Interviewer: The target is an ASCH domain-containing protein, with this sequence: MKALSIMQPWAWLIVNGHKAIENRNWRCHYRGPVLIHAGKKVDTWARADLWRGRHPVTGAPIALDLPDAFDRGGIVGEAEIVDCVERSDDPWFVGRFGIVLRNARPLPFRPCKGALGFFEPKFEEA

The starting design is a 65-residue minibinder: LDPFLIELIFASRRLFHRLNGIPSHVTSEEEKALFKKYEAGKVTYDDIKKLFGDAYDIAYKKLKQ

This is the structural model for those sequences.
């Protein structure tokens, strides 16, 4: 199954159903199931905005039950890629392209290496 | 830090990204340095204006309304 690597807190927002668009500067042609991988880097500005109770894109008040720390460097959930748009009224949409996601849900954290673009995760065998 | 200054730095960055079509997750080295100043409680109005330019001016006026 393909995976897509996303910085925290954006991955958390996606898998918990708060954000249904992933912003990219490239067009996504893939449609179908995707694992959500949380990258090792954290978007500190977005984390700070969320921690302050602000929507990191619009600045509007937002109340979320945030974890004390975001999982990093592994699979955190799954979703379905259904579209890729260049325009959207979704408050989460910014920039050139938005990958539209549906049916997002969290999964138990599973450490693995990430990669650029879509990749097949490799898990350490027991 | 002063609450107005805190709101100003985040509002200025959000507007700067929107006006320039920058995806929200993309952060420049200058923005990373500014965040470090913010975390240290040492960020100034001049720091914000220098980095975000017109976005700072617009955000400042909006927050003062």
């Amino acid at each position: 199954m393909k995976a897509l690597s996303i910085m925290q807190p954006w991955a958390w927002l996606i898998v918990n159903g708060h954000k249904a668009i992933e912003n990219r500067n490239w067009r996504c042609h893939y449609r179908g199931p995707v694992l959500i991988h949380a990258g090792k880097k954290v978007d500190t500005w977005a984390r700070a905005d969320l921690w302050r109770g602000r929507h990191p894109v619009t600045g509007a008040p937002i109340a979320l039950d945030l974890p004390d720390a975001f999982d990093r460097g592994g699979i955190v959930g799954e979703a379905e890629i259904v579209d890729c748009v260049e325009r959207s009224d979704d408050p989460w949409f910014v920039g050139r392209f938005g990958i539209v996601l549906r049916n997002a849900r969290p999964l138990p954290f599973r450490p693995c290496k990430g990669a650029l673009g879509f990749f097949e995760p490799k898990f350490e065998e027991a | 830090l002063d609450p107005f200054l805190i709101e100003l730095i985040f509002a200025s960055r959000r507007l700067f990204h929107r006006l320039n079509g920058i995806p929200s997750h993309v952060t420049s080295e200058e923005e990373k340095a500014l965040f470090k100043k913010y975390e240290a409680g040492k960020v100034t109005y001049d720091d914000i204006k220098k980095l975000f330019g017109d976005a700072y001016d617009i955000a400042y006026k909006k927050l003062k309304q």

Where do they meet?

Designer: Mostly around the target's helical Trp45, which contacts Ile9, Phe10 and Arg13 of the binder's first helix and Glu31, Leu34 and Phe35 of its second. Binder Glu7 and Arg14 form salt bridges nearby, and the loop between those helices reaches target Trp10. Every structure and outcome here is computed rather than measured, with each effect reflecting how a model rates the predicted interface.

Interviewer: Take asparagine in place of His25, a binder loop residue resting against target Trp10. Does predicted binding go up, go down or stay flat?

Designer: Up. The asparagine keeps that contact, and binder Pro23 gains contacts with target Arg24 and Asn25, so the smaller side chain may let the loop settle closer. This variant becomes the template, the design on which replacements are made.

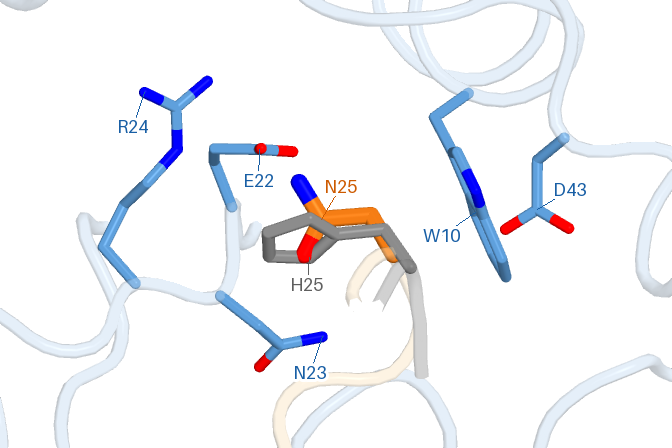
Asparagine (orange) in place of His25 (gray), with target residues in blue, including Trp10, Asn23 and Arg24. Each close-up shows one of several predicted models, with close polar atoms joined by dashes; the discussion ignores those that don't recur across predictions.

Interviewer: Binder Arg13 and Leu34 flank target Trp45 from different helices. How do leucine in place of Arg13 and tyrosine in place of Leu34 look for binding?

Designer: Very poor; predicted binding deteriorates sharply, and the binder has no reliable placement. Changing both sides of the tryptophan's pocket may spoil its shape, though either replacement could be responsible.

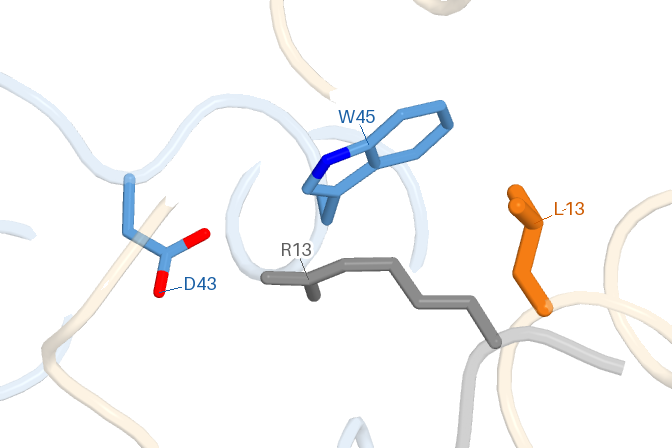
Leucine in place of Arg13, with target Asp43 and Trp45.

Interviewer: In the binder's second helix, Glu31 has a backbone hydrogen bond with target Trp45. Would aspartate in its place be a gain or a loss?

Designer: A predicted loss. The hydrogen bond survives and binder Tyr38 now touches the same tryptophan, so the contacts don't explain why the shorter acid does worse.

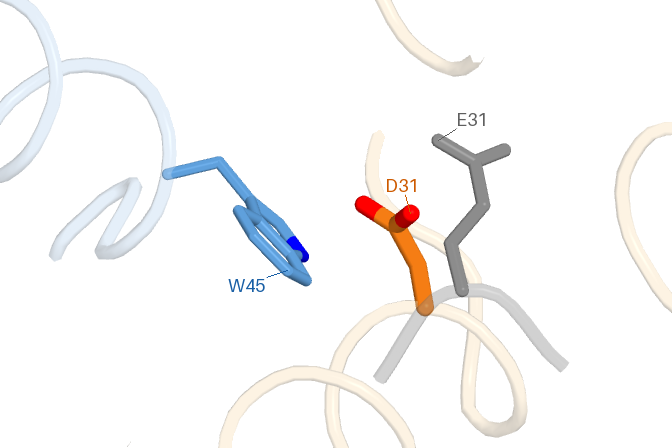
Aspartate in place of Glu31, with target Trp45.

Interviewer: Binder Glu7 forms salt bridges with target Arg52 and Arg54, while the template's loop residue Ser24 touches target Trp10 and hydrogen-bonds to target Asn23. With tyrosine in place of each, is binding up, down or flat?

Designer: Far down in the prediction, which leaves the docking uncertain. Losing the charge pairing and crowding the loop are both plausible causes.

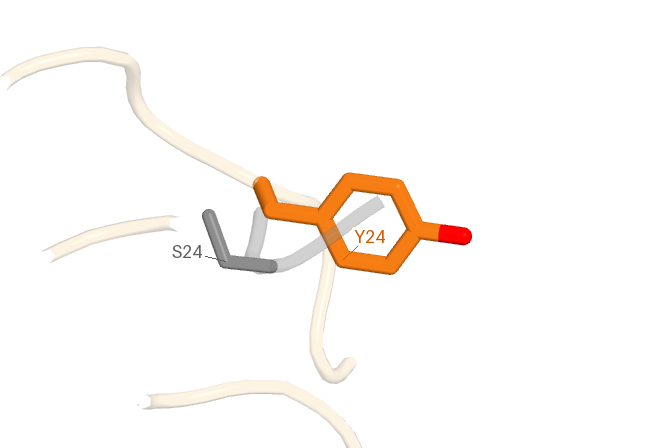
Tyrosine in place of Ser24, with the old binder laid onto the new pose.

Interviewer: How does tryptophan in place of Pro23 look, with valine in place of Glu31? The loop proline lies against target Asn23, Arg24 and Asn25, and the glutamate has its backbone bond with target Trp45.

Designer: Very poor, with much weaker modelled binding and no trustworthy arrangement of the complex. The large ring may reshape the loop, and valine generally suits helices poorly, but their effects can't be separated.

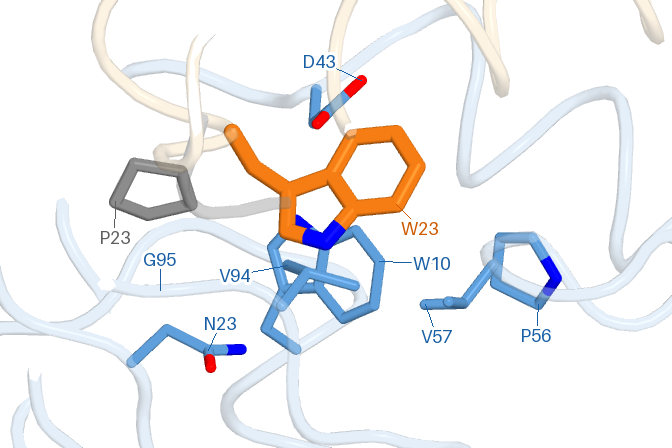
Tryptophan in place of Pro23, with target residues including Trp10, Asn23 and Val94.

Interviewer: Ile9, in the binder's first helix, touches target Trp45. Would phenylalanine in its place be a gain or a loss?

Designer: A large predicted loss. The new ring still meets target Trp45, binder Glu31 and Phe52 gain packing there, and binder Arg13 forms a salt bridge with target Asp43. Those contacts don't account for the drop; more contacts need not mean a better fit.

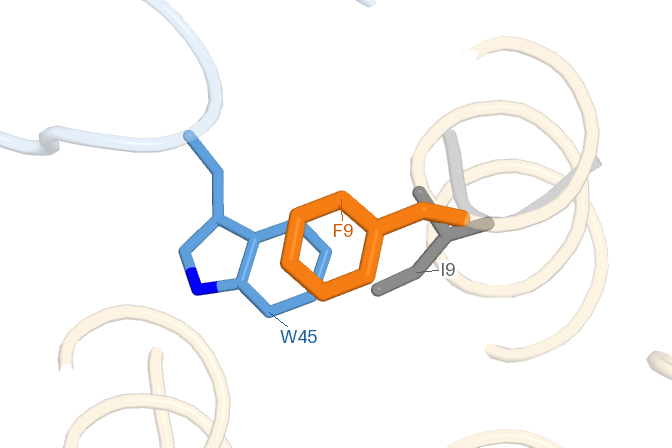
Phenylalanine in place of Ile9, with target Trp45.

Interviewer: Binder Arg14 pairs with target Asp49, sits near the like-charged Arg52 and touches the target's Pro56, Val57 and Gly59. Binder loop residue Gly21 grazes target Gly95 and Arg96. With leucine in place of Arg14 and threonine in place of Gly21, up, down or flat?

Designer: Flat, as computed, so the template stays. The leucine touches target Val57, and the threonine target Gly95. Relief from repulsion, or the threonine's contact, may offset the lost salt bridge.

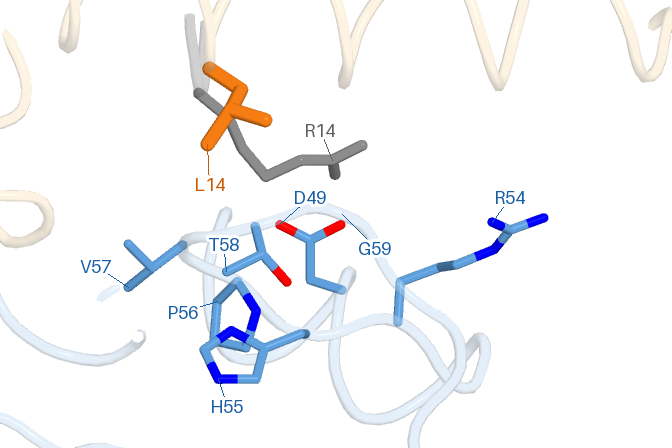
Leucine in place of Arg14, with target residues including Asp49, Pro56 and Val57.

Interviewer: Binder Phe10 nestles among target Trp45, Ala48, Asp49 and Arg52, and Lys32 in the second helix sits near the like-charged target Lys41. How do tyrosine in place of Phe10 and leucine in place of Lys32 look?

Designer: Poor; expected binding deteriorates. The tyrosine keeps the same neighbours, while the leucine only brushes target Lys41, Val42 and Thr44. Among other shifts, binder Ile6 loses target Arg52, and binder Arg14 approaches the like-charged target Arg54. The added hydroxyl may nudge the first helix, though this variant doesn't isolate it.

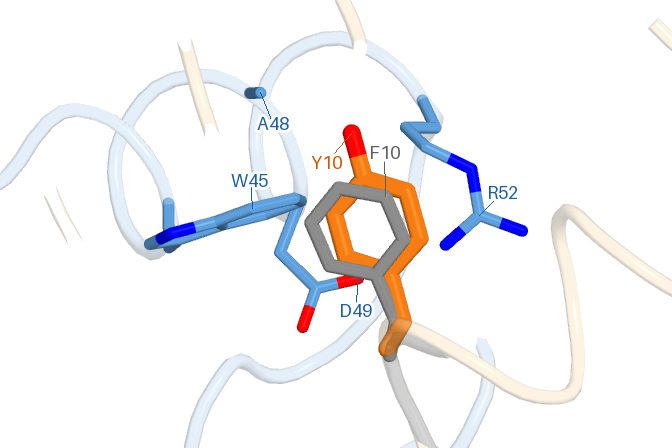
Tyrosine in place of Phe10, with target Trp45, Ala48, Asp49 and Arg52.

Interviewer: Consider leucine in place of Gly21, which skims target Gly95 and Arg96, with valine in place of Glu31, the hydrogen-bond partner of target Trp45. Gain or loss?

Designer: A heavy loss in the model. The valine keeps the backbone bond and rests against the tryptophan, but the leucine finds no lasting partner. Binder Ile6 loses target Arg52, and binder Pro23 loses target Asn23 and Arg24, suggesting that both helix and loop shift.

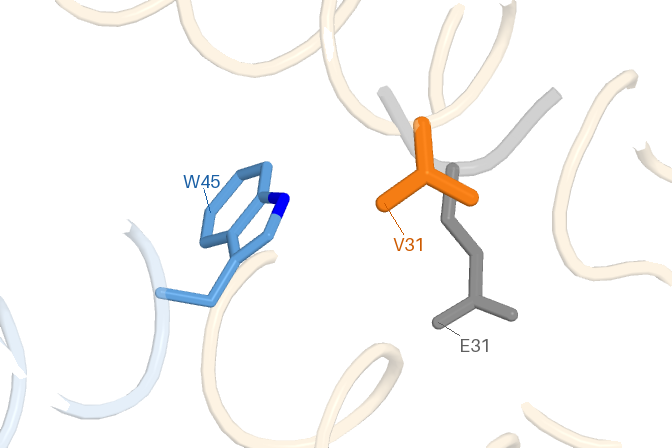
Valine in place of Glu31, with target Trp45.

Interviewer: At that same backbone bond with target Trp45, what about glutamine in place of Glu31 alone: up, down or flat?

Designer: Predicted binding is flat, and the template keeps glutamate. Glutamine preserves the bond and lies against the tryptophan. Since aspartate does worse, side-chain length seems to matter more here than negative charge.

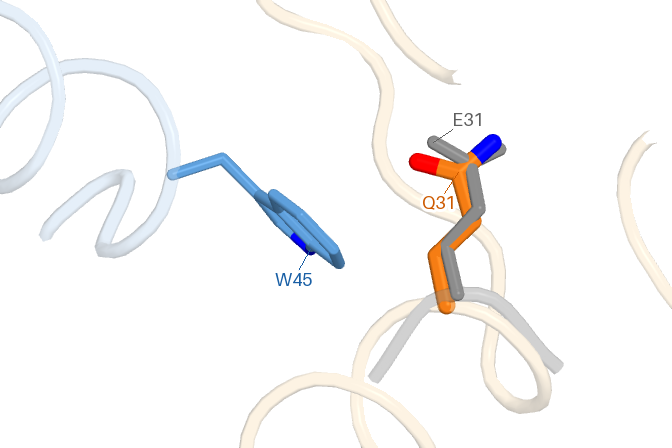
Glutamine in place of Glu31, with target Trp45.

Interviewer: How does valine in place of Phe10 look, with tryptophan in place of the binder's Asn25? The phenylalanine contacts target Trp45, Ala48, Asp49 and Arg52, and the asparagine target Trp10.

Designer: Very poor. Computed binding falls steeply, and the binder's position becomes uncertain. Valine probably can't fill the ring's space against the target helix, and tryptophan may be too large for the loop.

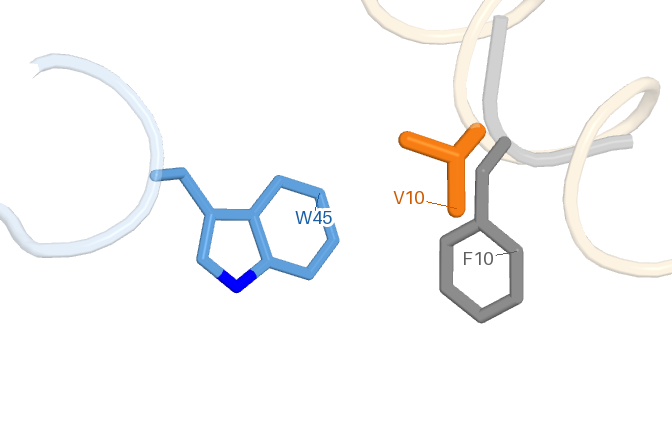
Valine in place of Phe10, with target Trp45 and the old binder laid onto the new pose.

Interviewer: Would isoleucine in place of Lys32, the positive charge near target Lys41, be a gain or a loss?

Designer: Neither one, by prediction, so lysine stays. The isoleucine makes no consistent target contact. Removing the like-charge pairing brings no clear benefit, perhaps because two flexible lysines can already avoid each other.

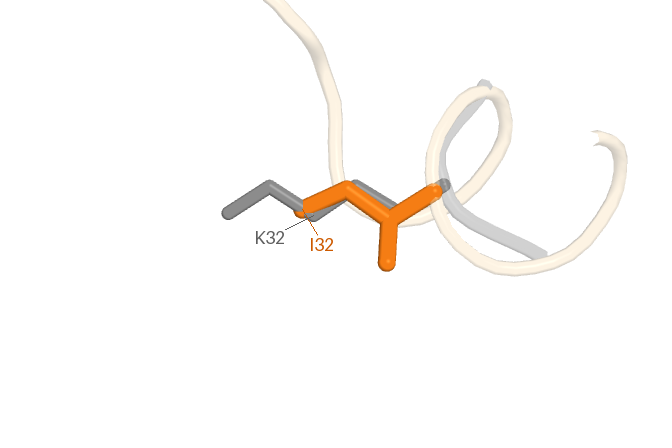
Isoleucine in place of Lys32, with no target residue close enough to draw.

Interviewer: Binder Phe10 lies along the target helix, and both it and Arg13 touch target Trp45. With aspartate in place of Phe10 and valine in place of Arg13, up, down or flat?

Designer: Sharply down in the model, with no dependable pose. The pair removes an aromatic ring and a long side chain from around the tryptophan, and the aspartate might also repel target Asp49.

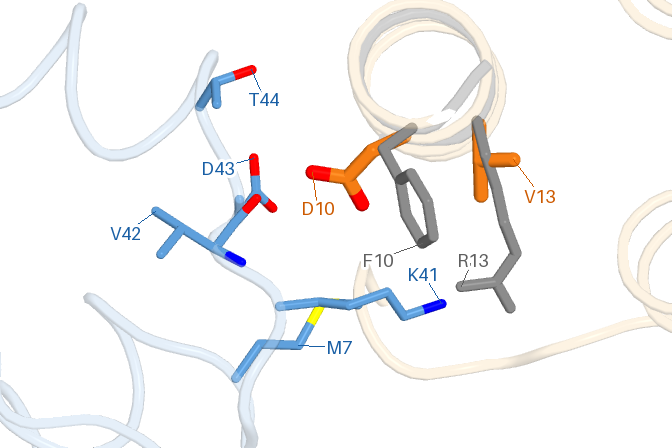
Aspartate in place of Phe10 and valine in place of Arg13, with target residues including Met7, Lys41 and Asp43, and the old binder laid onto the new pose.

Interviewer: Phe35, in the binder's second helix, covers target Thr44, Trp45 and Ala48. How does valine in its place look?

Designer: Very poor; predicted binding drops a long way, and the model can't place the binder with confidence. This is a single replacement, so the position clearly matters. Valine is hydrophobic too, but probably lacks the ring's reach and breadth.

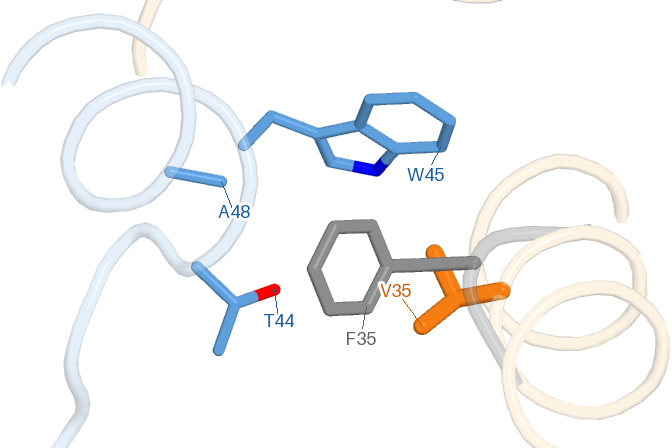
Valine in place of Phe35, with target Thr44, Trp45 and Ala48.

Interviewer: Binder Arg13 leans on target Trp45, and Glu31 has the backbone bond with it. Would tyrosine in place of Arg13 with methionine in place of Glu31 be a gain or a loss?

Designer: A large computed loss. Both new residues touch the tryptophan, the backbone bond persists, and the tyrosine hydrogen-bonds to target Asp43. However, binder Ile6 loses target Arg52, binder Ser24 loses its bond to target Asn23, and binder Arg14 nears target Arg54. The local additions may come at the expense of the wider fit.

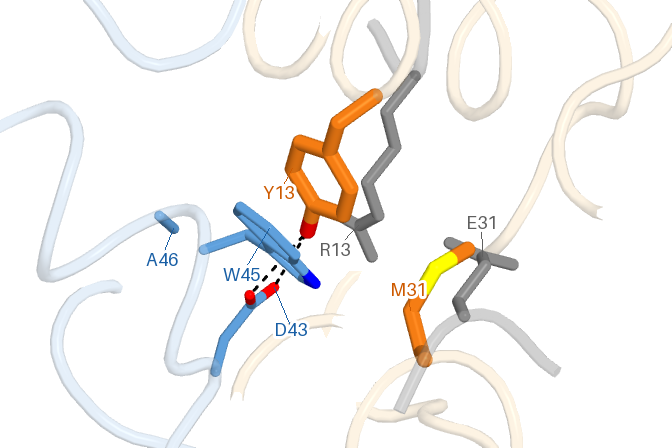
Tyrosine in place of Arg13 and methionine in place of Glu31, with target Asp43, Trp45 and Ala46.

Interviewer: Binder Ser24 touches target Trp10 and hydrogen-bonds to target Asn23. With phenylalanine in its place, up, down or flat?

Designer: Down, as predicted by the model. The ring reaches target Trp10, Val57 and Val94, but the hydrogen bond goes, and binder Pro23 loses target Arg24 and Asn25. The extra bulk seems to pull the loop from its seat.

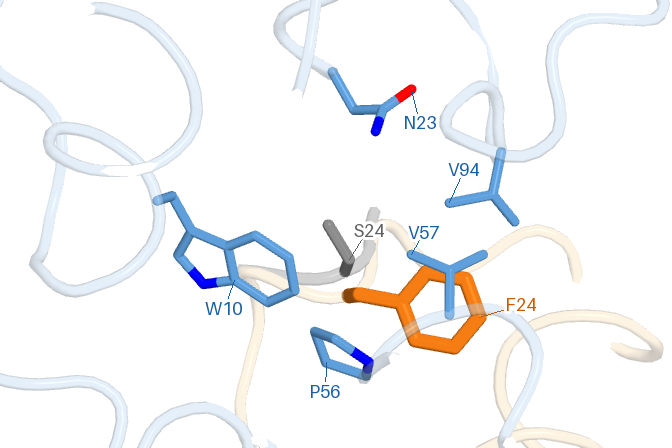
Phenylalanine in place of Ser24, with target residues including Trp10, Asn23, Val57 and Val94.

Interviewer: In the binder's loop, Pro23 lies against target Asn23, Arg24 and Asn25, while Thr27 only just reaches target Asp43 and Trp45. How do alanine in place of Pro23 and isoleucine in place of Thr27 look?

Designer: Promising: predicted binding improves. The alanine retains target Asn23 and Arg24, and the isoleucine settles against target Met7 and Asp43. Added hydrophobic contact with the methionine may help, as may freeing the loop from proline's constraint, but neither can be credited alone. Both join Asn25 in the template.

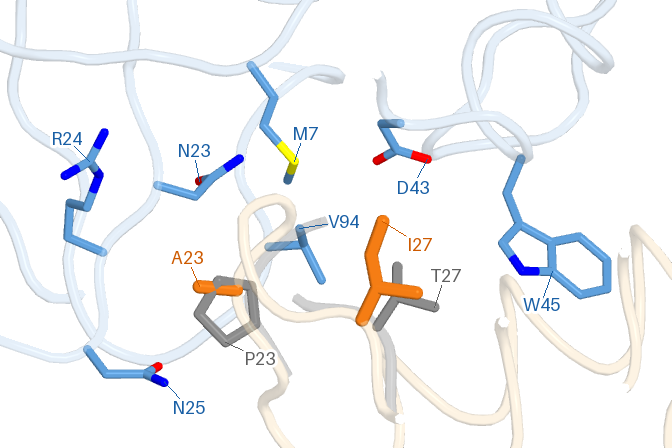
Alanine in place of Pro23 and isoleucine in place of Thr27, with target residues including Met7, Asn23, Arg24 and Asp43.

Interviewer: On that template, take leucine in place of Glu7, which pairs with target Arg52 and Arg54, and phenylalanine in place of Glu31, with its backbone bond to target Trp45. Gain or loss?

Designer: A severe predicted loss, with no convincing placement of the binder. Leucine can't form those salt bridges, and phenylalanine may crowd the tryptophan; either could contribute.

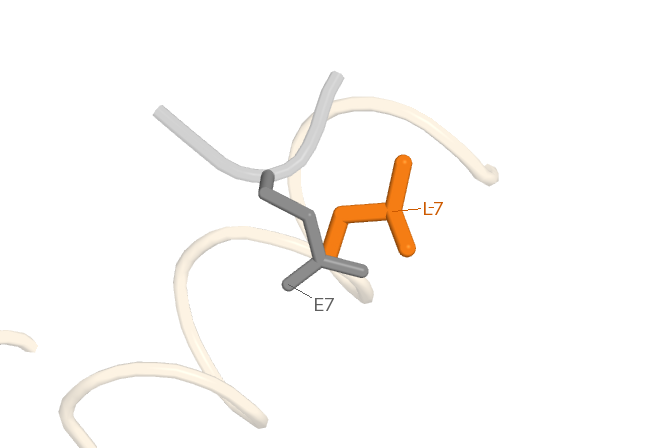
Leucine in place of Glu7, with the old binder laid onto the new pose.

Interviewer: Binder Ser24 still meets target Trp10 and Asn23, and binder Phe35 covers target Thr44, Trp45 and Ala48. With tyrosine in place of Ser24 and asparagine in place of Phe35, up, down or flat?

Designer: Modelled binding is far down. The tyrosine touches target Trp10, Val57 and Val94, and trades the bond to target Asn23 for one to the backbone of target Pro56. The asparagine hydrogen-bonds to target Thr44 and touches Trp45, but gives up Ala48. The new polar contacts apparently don't make up for what is lost, which agrees with the single replacements at both positions.

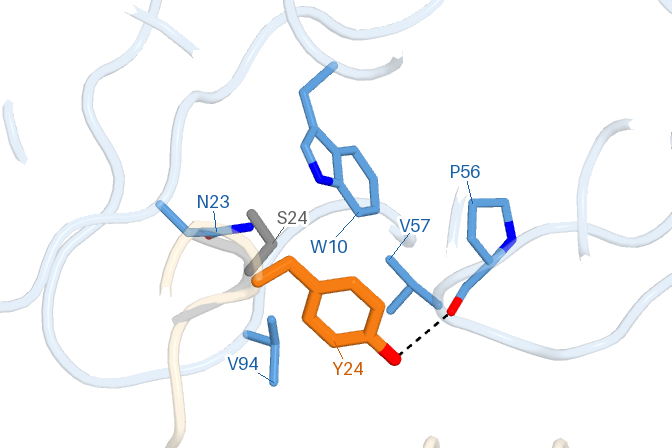
Tyrosine in place of Ser24, with target Trp10, Asn23, Pro56, Val57 and Val94.

Interviewer: Which design comes out best overall?

Designer: The one with alanine in place of Pro23, asparagine in place of His25 and isoleucine in place of Thr27, all in the binder's loop. Its predicted binding is far better than the starting design's, and its interface is modelled with confidence.

Its sequence is: LDPFLIELIFASRRLFHRLNGIASNVISEEEKALFKKYEAGKVTYDDIKKLFGDAYDIAYKKLKQ

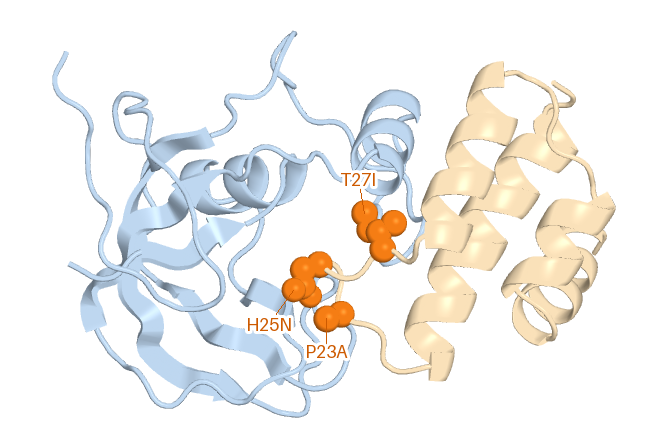
The final complex, with the target pale blue, the binder pale orange and the side chains that differ from the start as orange spheres.

Interviewer: So what does this target want from a binder?

Designer: The predictions favor a closely fitted pocket around target Trp45, built from binder Ile9, Phe10, Arg13, Glu31, Leu34 and Phe35. Single replacements support a broad ring at 35, isoleucine over a larger aromatic at 9, and glutamate or glutamine over aspartate at 31. Keeping binder Phe10, Arg13 and Leu34 also looks preferable, as does Glu7 opposite target Arg52 and Arg54, though that evidence comes from paired replacements. Binder position 32 tolerates isoleucine, and 14 and 21 tolerate a joint change.

In the binder's loop, the predictions favor modest side chains: serine at 24 for the hydrogen bond to target Asn23, asparagine at 25, and alanine at 23 together with an isoleucine at 27 that reaches target Met7. They argue against bulky aromatics at 23 to 25, and against shrinking the phenylalanines that lie on the target helix.